# Mutating an antibody Fv against a MerR family regulator

The target, a MerR family DNA-binding transcriptional regulator from Succinivibrionaceae (possibly one domain of it): MNKIISIGQAAKLLGVHVQTIRNWEKSGKLKPDSISPGGTRRYNLEHILQLSGKEIPVQSDNRYTVA

The starting Fv, with heavy (HC) and light (LC) variable domains: VH: QVQLQESGPGLVKPSETLSLTCTVSGGSVDSGGSNWGWIRQPPGKGLEWIGSIILFEFTFYNPSLKSRVTISVDTSKNQFSLKMNSMTAADTAVYYCARIGPKRIPETGRIVHNLFDYWGQGTLVTVSS VL: QSALTQPPSVSGAPGQRVAISCTGSSANIGAGYNVHWYQQLPRTAPKLLIYGNKYRPSGVPDRFSGSQSGTSASLVITGLQPEDEADYFCQSVGRSPFLLVFGTGTKVTVL

Co-folded model of the target and the binder:
Amino acid sequence: MNKIISIGQAAKLLGVHVQTIRNWEKSGKLKPDSISPGGTRRYNLEHILQLSGKEIPVQSDNRYTVA
Amino acid sequence: QVQLQESGPGLVKPSETLSLTCTVSGGSVDSGGSNWGWIRQPPGKGLEWIGSIILFEFTFYNPSLKSRVTISVDTSKNQFSLKMNSMTAADTAVYYCARIGPKRIPETGRIVHNLFDYWGQGTLVTVSS
Amino acid sequence: QSALTQPPSVSGAPGQRVAISCTGSSANIGAGYNVHWYQQLPRTAPKLLIYGNKYRPSGVPDRFSGSQSGTSASLVITGLQPEDEADYFCQSVGRSPFLLVFGTGTKVTVL
Repeated sequence: MNKIISIGQAAKLLGVHVQTIRNWEKSGKLKPDSISPGGTRRYNLEHILQLSGKEIPVQSDNRYTVA
Repeated sequence: QVQLQESGPGLVKPSETLSLTCTVSGGSVDSGGSNWGWIRQPPGKGLEWIGSIILFEFTFYNPSLKSRVTISVDTSKNQFSLKMNSMTAADTAVYYCARIGPKRIPETGRIVHNLFDYWGQGTLVTVSS
Repeated sequence: QSALTQPPSVSGAPGQRVAISCTGSSANIGAGYNVHWYQQLPRTAPKLLIYGNKYRPSGVPDRFSGSQSGTSASLVITGLQPEDEADYFCQSVGRSPFLLVFGTGTKVTVL
């Protein structure tokens, strides 16, 4: 499976706010699979589903988690 | 909370197409954090995953069924649907719709996915000549 | 996709302990993918019982517990009650995270 999704789609699938994914990138916990020349983050759907099948790292502030 | 209800015919003739609809209430079918699935259970037997729709557009199907199955979403009616072609007696089962995670673990704050946290009550589909 | 293997049945008297195994492979449970458990009371839909290997949803009694080790998972019921008589299914992923797989199911009988 080689479907590509946006940071917004990845955030929805992982149940976190987009800023949480950006923070994970800065800390090295999750990196986009590619970045376009314009800076758009791209994620492989399979990679995100692999992460979602195991425990997902979440920052200590749980206000951004899905109910 | 989220509630799911299957609807469709209870009797299907061999070789015909099954068409089932799941109506979602207490939530939105196009919620970005929720994914939707279909599961079936032949009488007296176990559960079989049929397929899922992820982010309301990406579909994945059980390889043993994939050539016969289509799952789709109708956001205007807050529904998702199952079509299964070429029905045979072996397809007689109770058919369930369900919501697929995410789910937050209160104890750790972490997210778990790929689980069925809400189920419809099921609808029996009999394939008989 | 191969099913996760469970014993067909287990039984115990009220108050006793029963355990249900769920055997997978290095590609799913052995790769660290979560195992979830469902209880199906007679003539009802399945209900989430344990998720993320060991966590209970609100309303599930603490006599139900789950664990995972190696390529297998286990559901344990202590203090067995008559109302625990049901079918129990484990669930995880198959060879890939897109493909969801149920266990073969276990009937628990309360003697």

Numbering is sequential along each chain, and binder residues carry HC or LC. All structures and binding changes here are computed, and none has been checked by experiment.

The site spans helical target residues around Leu13 and Leu45–Gly53, plus the N-terminus and the loop beginning at Lys54. Initially, HC Phe58, HC Phe60 and LC Phe98 cover a greasy patch formed by target Met1, Ile5, Leu45 and Leu49. CDR-H3 reaches target Leu13, Ser52 and Glu55, while CDR-L1 meets Gly53 and Lys54. This design is the first lead.

## HC Arg104→Phe and LC Pro97→Thr

What do HC Arg104→Phe and LC Pro97→Thr do to predicted affinity? They raise it, and this variant becomes the current lead.

HC position 104 trades a hydrogen bond to target Thr65 for packing against Tyr64. LC Pro97 only rests on target Leu49 and Gln50, whereas threonine hydrogen-bonds to the backbone of both. Supplying a donor that proline lacks plausibly helps, though neither mutation is tested alone.

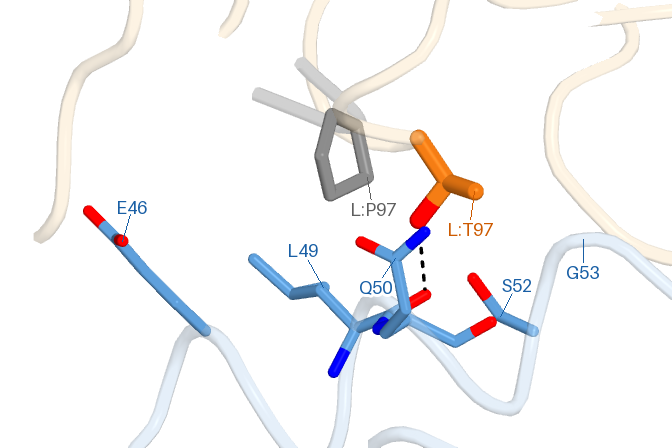
LC Pro97→Thr near target Leu49, Gln50 and Gly53, with the old side chain gray, the new one orange and target residues blue. In every panel, a dashed line is a polar contact in that particular model; the description keeps to bonds found in a majority of the models.

## HC Ser34→Asp and LC Arg95→Asn

Consider HC Ser34→Asp with LC Arg95→Asn. Do they raise, lower or preserve modelled binding? They lower it, so the current lead stays.

Neither serine nor aspartate at HC 34 holds a steady target contact. The backbone of LC Arg95 hydrogen-bonds to target Gln50, but that of asparagine does not, and HC Arg110 loses its salt bridge to target Glu55. The cost may come from subtly repositioned loops.

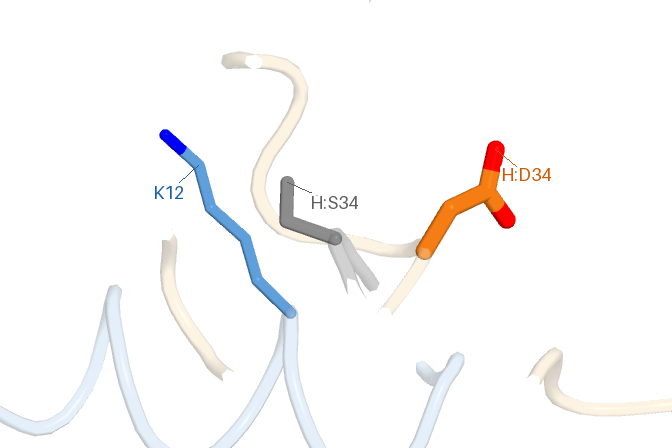
HC Ser34→Asp near target Lys12.

## HC His113→Trp

How does HC His113→Trp look for binding? Poor: predicted binding deteriorates.

In the current lead, this CDR-H3 histidine hydrogen-bonds to the backbone of target Leu14 and nestles among Leu14, Ser52 and Ile56. Tryptophan bonds to the Leu13 backbone instead and leaves Ile56 for Leu49, while neighbouring HC Asn114 loses its bond to target Ser52. The larger ring apparently cannot take histidine's seat.

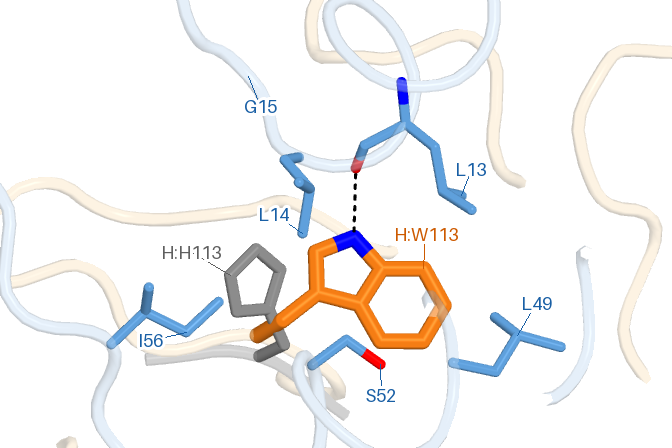
HC His113→Trp among target Leu13, Leu14, Leu49, Ser52 and Ile56.

## HC Ser34→Ala and HC Val112→Trp

Is HC Ser34→Ala with HC Val112→Trp an upgrade over the current lead? No, it is a predicted downgrade.

HC 34 has no steady contact either way. HC Val112 lies against target Glu55, but tryptophan only grazes Ser52. The pose shifts, and HC Ile54 and HC Phe60 both let go of target Leu49. Excess bulk is a likely cause, although the pairing prevents firm blame.

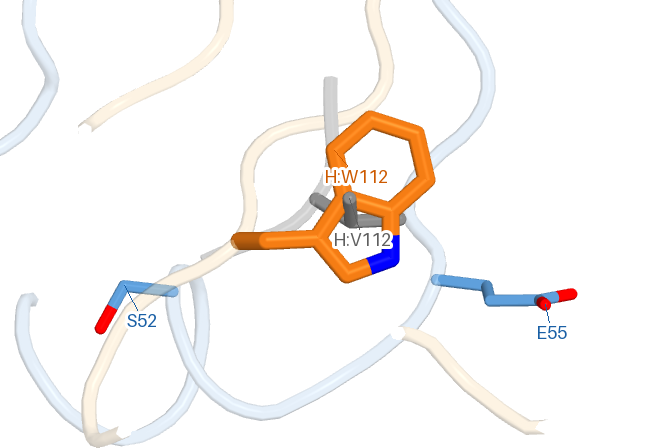
HC Val112→Trp near target Ser52 and Glu55.

## HC Arg110→Tyr and HC Ile111→Thr

What's the verdict on HC Arg110→Tyr with HC Ile111→Thr? Unfavourable, with weaker computed binding.

Tyrosine still covers target Glu55, Ile56 and Pro57 but cannot form arginine's salt bridge to Glu55. Threonine keeps the backbone pairing with target Ile56 yet gives up isoleucine's packing on Gly15 and Val58, as might be expected of a shorter, more polar side chain. Either loss could matter.

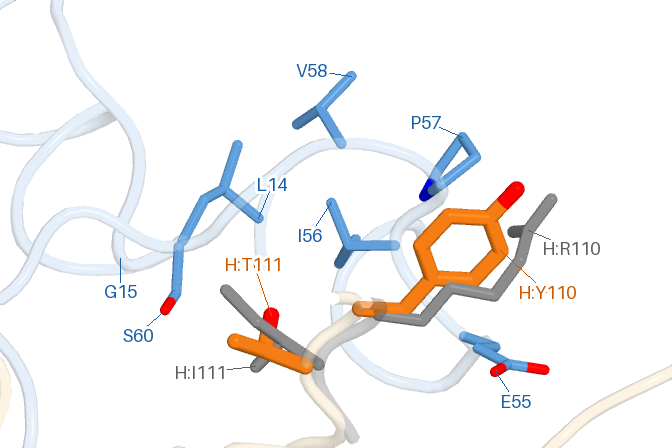
HC Arg110→Tyr and HC Ile111→Thr near target Gly15, Glu55, Ile56, Pro57 and Val58.

## HC Val29→Ile

In what direction, if any, would HC Val29→Ile move binding? Upward, by prediction, and the mutation is carried forward.

Neither residue makes steady contact with the target, so the effect seems indirect. Next door, HC Asp30 gains a salt bridge to target Lys12; HC Leu55 also reaches target Gln9, and HC Pro102 reaches Gly15. The extra carbon may settle CDR-H1 into a more useful position.

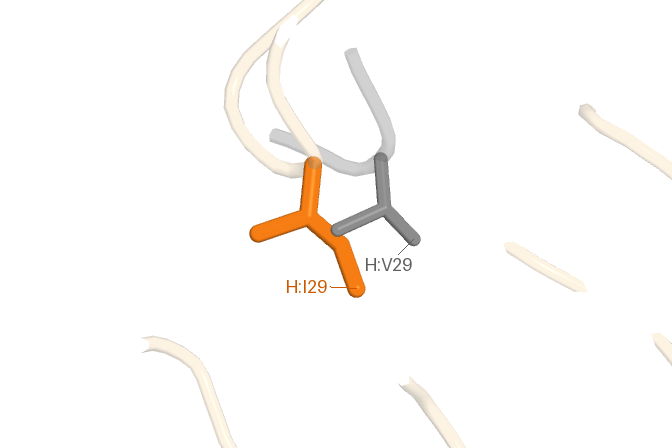
HC Val29→Ile, with no target residue close enough to be drawn.

## HC Phe58→Tyr

What does HC Phe58→Tyr do to predicted affinity? It lowers it.

Both CDR-H2 rings sit on target Ile5 and Leu45, and tyrosine adds Lys3, so the contacts do not explain the drop. Possibly the hydroxyl sheds water at this greasy patch without gaining a hydrogen bond in return.

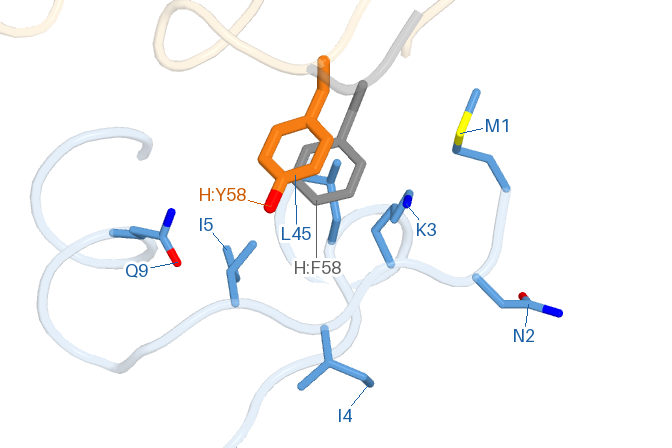
HC Phe58→Tyr near target Lys3, Ile5 and Leu45.

## HC Arg110→Thr and HC Ile111→Thr

Consider HC Arg110→Thr with HC Ile111→Thr. Is modelled binding raised, lowered or preserved? Lowered.

HC Thr110 keeps arginine's packing and hydrogen-bonds to target Glu55, but HC Thr111 again loses target Gly15 and Val58. Both variants containing HC Thr111 fall behind, which casts suspicion on it without isolating it.

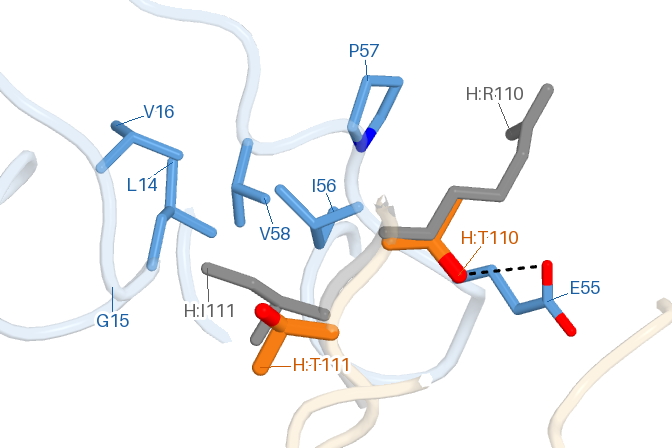
HC Arg110→Thr and HC Ile111→Thr near target Gly15, Glu55, Ile56 and Val58.

## HC Leu55→Met and LC Arg95→Gln

How does HC Leu55→Met with LC Arg95→Gln look? Very poor: predicted binding deteriorates sharply.

Methionine keeps leucine's contact with target Gln9 and adds Leu13, but adjacent HC Ile54 loses both Leu13 and Leu49. LC Gln95, like asparagine earlier, lacks the backbone bond to target Gln50. Disturbances in both chains may add up, though their shares are unknown.

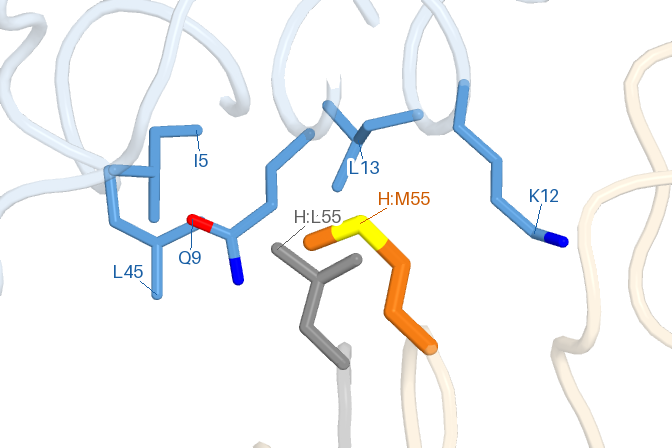
HC Leu55→Met near target Gln9 and Leu13.

## HC Gly33→Ser, HC Ile54→Val and HC His113→Ile

Is the trio of HC Gly33→Ser, HC Ile54→Val and HC His113→Ile an upgrade? No, it is a large predicted downgrade.

Serine loses glycine's faint touch on target Lys12 and Leu13. The shorter valine only brushes target Leu13 and Leu45, where isoleucine packs against Leu13 and Leu49. HC Ile113 still meets target Leu14 and Ser52, but its hydrocarbon side chain cannot replace histidine's hydrogen bond. Several losses probably combine.

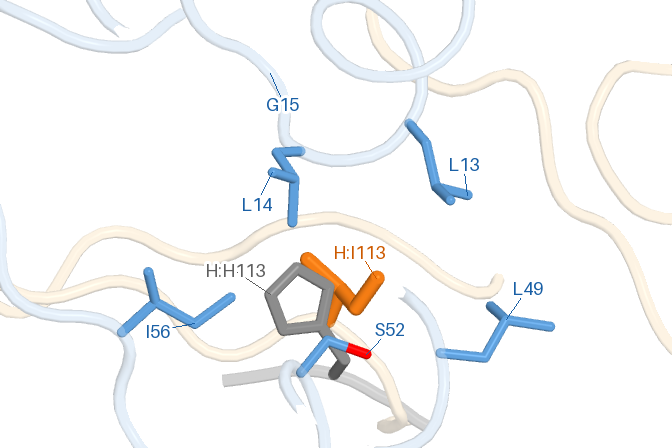
HC His113→Ile among target Leu13, Leu14, Ser52 and Ile56.

## HC Ile111→Leu

What's the verdict on HC Ile111→Leu? Neutral. Computed binding is about the same, and isoleucine stays.

Leucine preserves the backbone pairing with target Ile56 and the packing on Val58, exchanging Gly15 for Val66. Set beside the threonine variants, this suggests that hydrophobic bulk matters more here than exact branching.

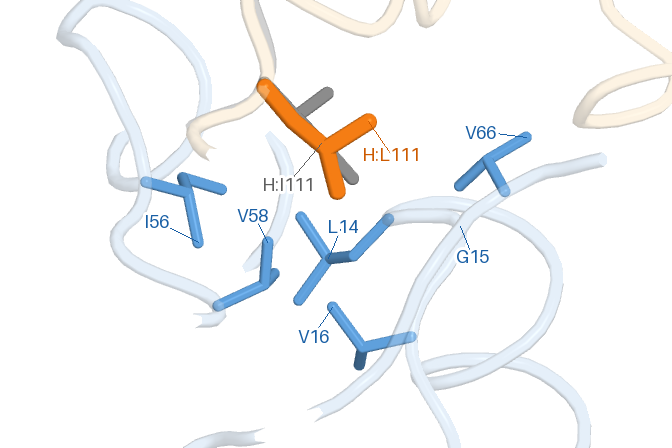
HC Ile111→Leu near target Gly15, Ile56, Val58 and Val66.

## HC Asp30→Thr

Which way, if any, would HC Asp30→Thr move predicted binding? Downward.

Aspartate holds target Lys12 through a salt bridge and a hydrogen bond from its own backbone. Uncharged threonine scarcely reaches the lysine. Since this mutation comes alone, it supports the idea that the charge pair is useful, although some contacts elsewhere change too.

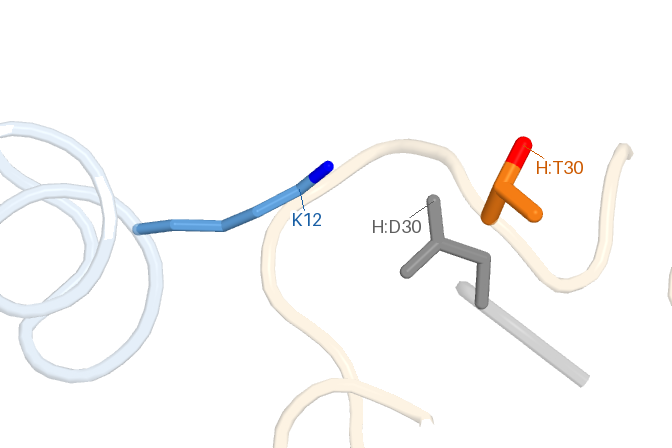
HC Asp30→Thr near target Lys12.

## HC Pro102→Gln and HC Gly109→Lys

What do HC Pro102→Gln and HC Gly109→Lys do to predicted affinity? They leave it roughly unchanged, and neither is kept.

Glutamine exchanges proline's packing on target Gly15 for glancing contacts around Lys12–Gly15 and Val66. HC 109 pairs with target Val58 backbone to backbone, which lysine does as well as glycine. Its added side chain finds no target partner.

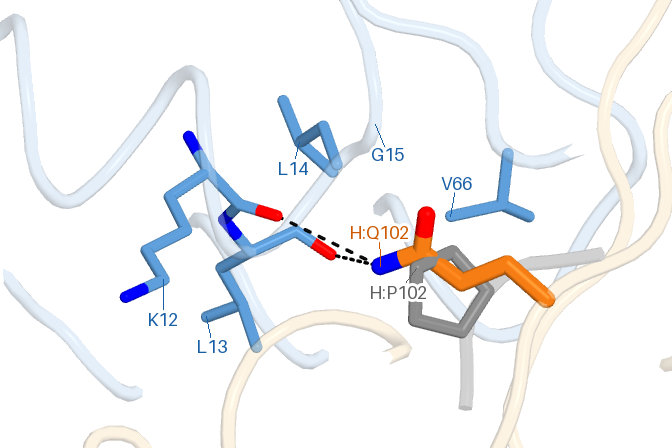
HC Pro102→Gln near target Lys12, Leu13, Gly15 and Val66.

## LC Tyr33→Leu

Consider LC Tyr33→Leu. Does it raise, lower or preserve modelled binding? It roughly preserves it, and tyrosine stays.

Leucine packs on target Gly53 and Lys54 as tyrosine does, but cannot hydrogen-bond to Gln50. Nearby LC bonds to target Gln50 and Lys54 also disappear. Covering this surface may matter more than those bonds, which water could replace.

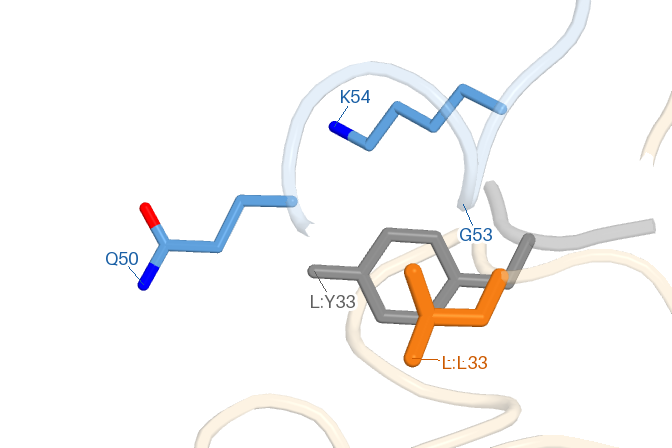
LC Tyr33→Leu near target Gln50, Gly53 and Lys54.

## HC Pro102→Tyr, HC Arg110→Ser and LC Phe98→Tyr

How do HC Pro102→Tyr, HC Arg110→Ser and LC Phe98→Tyr look together? Promising: predicted binding improves, and this variant becomes the current lead.

The tyrosines keep their predecessors' contacts, HC 102 with target Gly15 and LC 98 with Glu46 and Leu49. Serine gives up arginine's packing on target Ile56 and Pro57 but hydrogen-bonds to Glu55, as HC Thr108 now does too. Hydroxyls suit a carboxylate, yet HC Thr110 makes such a bond in a losing variant, so credit cannot be assigned to one mutation.

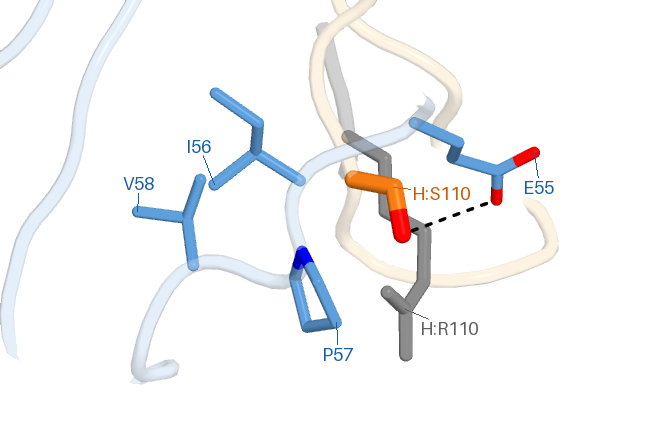
HC Arg110→Ser near target Glu55, Ile56 and Pro57.

## HC His113→Thr

Is HC His113→Thr an upgrade over the current lead? No, it is a predicted downgrade.

Threonine retains only the packing on target Ser52, and new bonds from HC Tyr102 to the target backbone do not compensate. Tryptophan, isoleucine and threonine all lose both the Leu14 backbone bond and the Ile56 contact, suggesting that histidine has the size and polarity to make both.

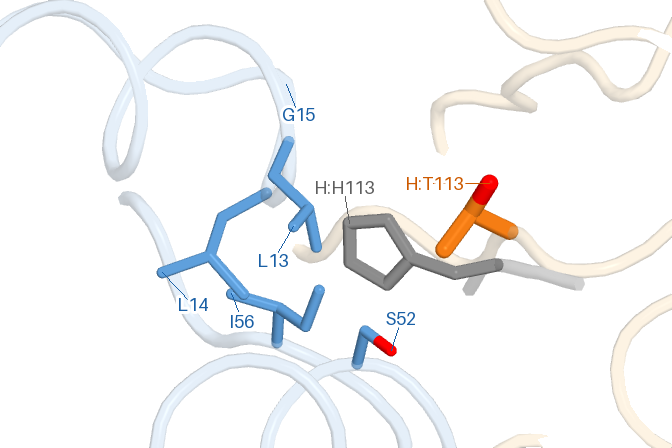
HC His113→Thr near target Leu14, Ser52 and Ile56.

## The resulting design

The best design overall carries HC Val29→Ile, HC Pro102→Tyr, HC Arg104→Phe, HC Arg110→Ser, LC Pro97→Thr and LC Phe98→Tyr. It is predicted to bind far better than the start, with a confidently modelled interface.

Its sequence: VH: QVQLQESGPGLVKPSETLSLTCTVSGGSIDSGGSNWGWIRQPPGKGLEWIGSIILFEFTFYNPSLKSRVTISVDTSKNQFSLKMNSMTAADTAVYYCARIGYKFIPETGSIVHNLFDYWGQGTLVTVSS VL: QSALTQPPSVSGAPGQRVAISCTGSSANIGAGYNVHWYQQLPRTAPKLLIYGNKYRPSGVPDRFSGSQSGTSASLVITGLQPEDEADYFCQSVGRSTYLLVFGTGTKVTVL

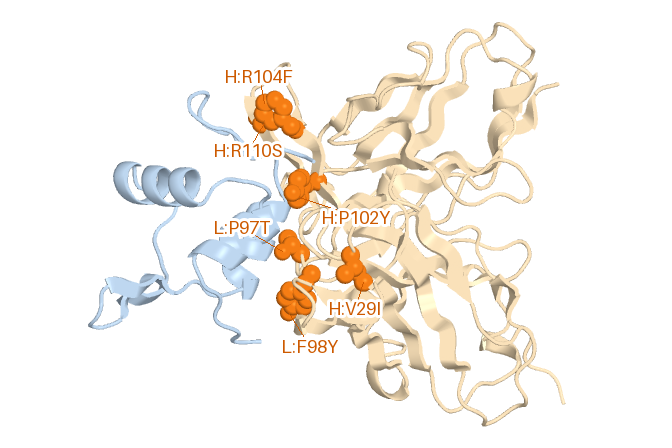
The whole final complex, with the target pale blue, the binder pale orange and side chains that differ from the start as orange spheres.

## What this target wants

The predictions favor a CDR-H3 that pairs backbones with target Ile56 and Val58, with isoleucine or leucine at HC 111 and histidine at HC 113 to reach the Leu14 backbone. They favor aspartate at HC 30 facing target Lys12, supported by isoleucine at HC 29, and phenylalanine at HC 58 on target Ile5 and Leu45, beside HC Phe60. With less certainty, they favor small hydroxyl-bearing residues at HC 110 for target Glu55 and at LC 97 for the Leu49–Gln50 backbone. LC 33 accepts tyrosine or leucine over target Gly53 and Lys54.

The predictions argue against replacing HC His113, removing the charge at HC 30 or adding a hydroxyl at HC 58. On evidence from combined mutations only, they also discourage threonine at HC 111, tryptophan at HC 112 and replacing LC Arg95.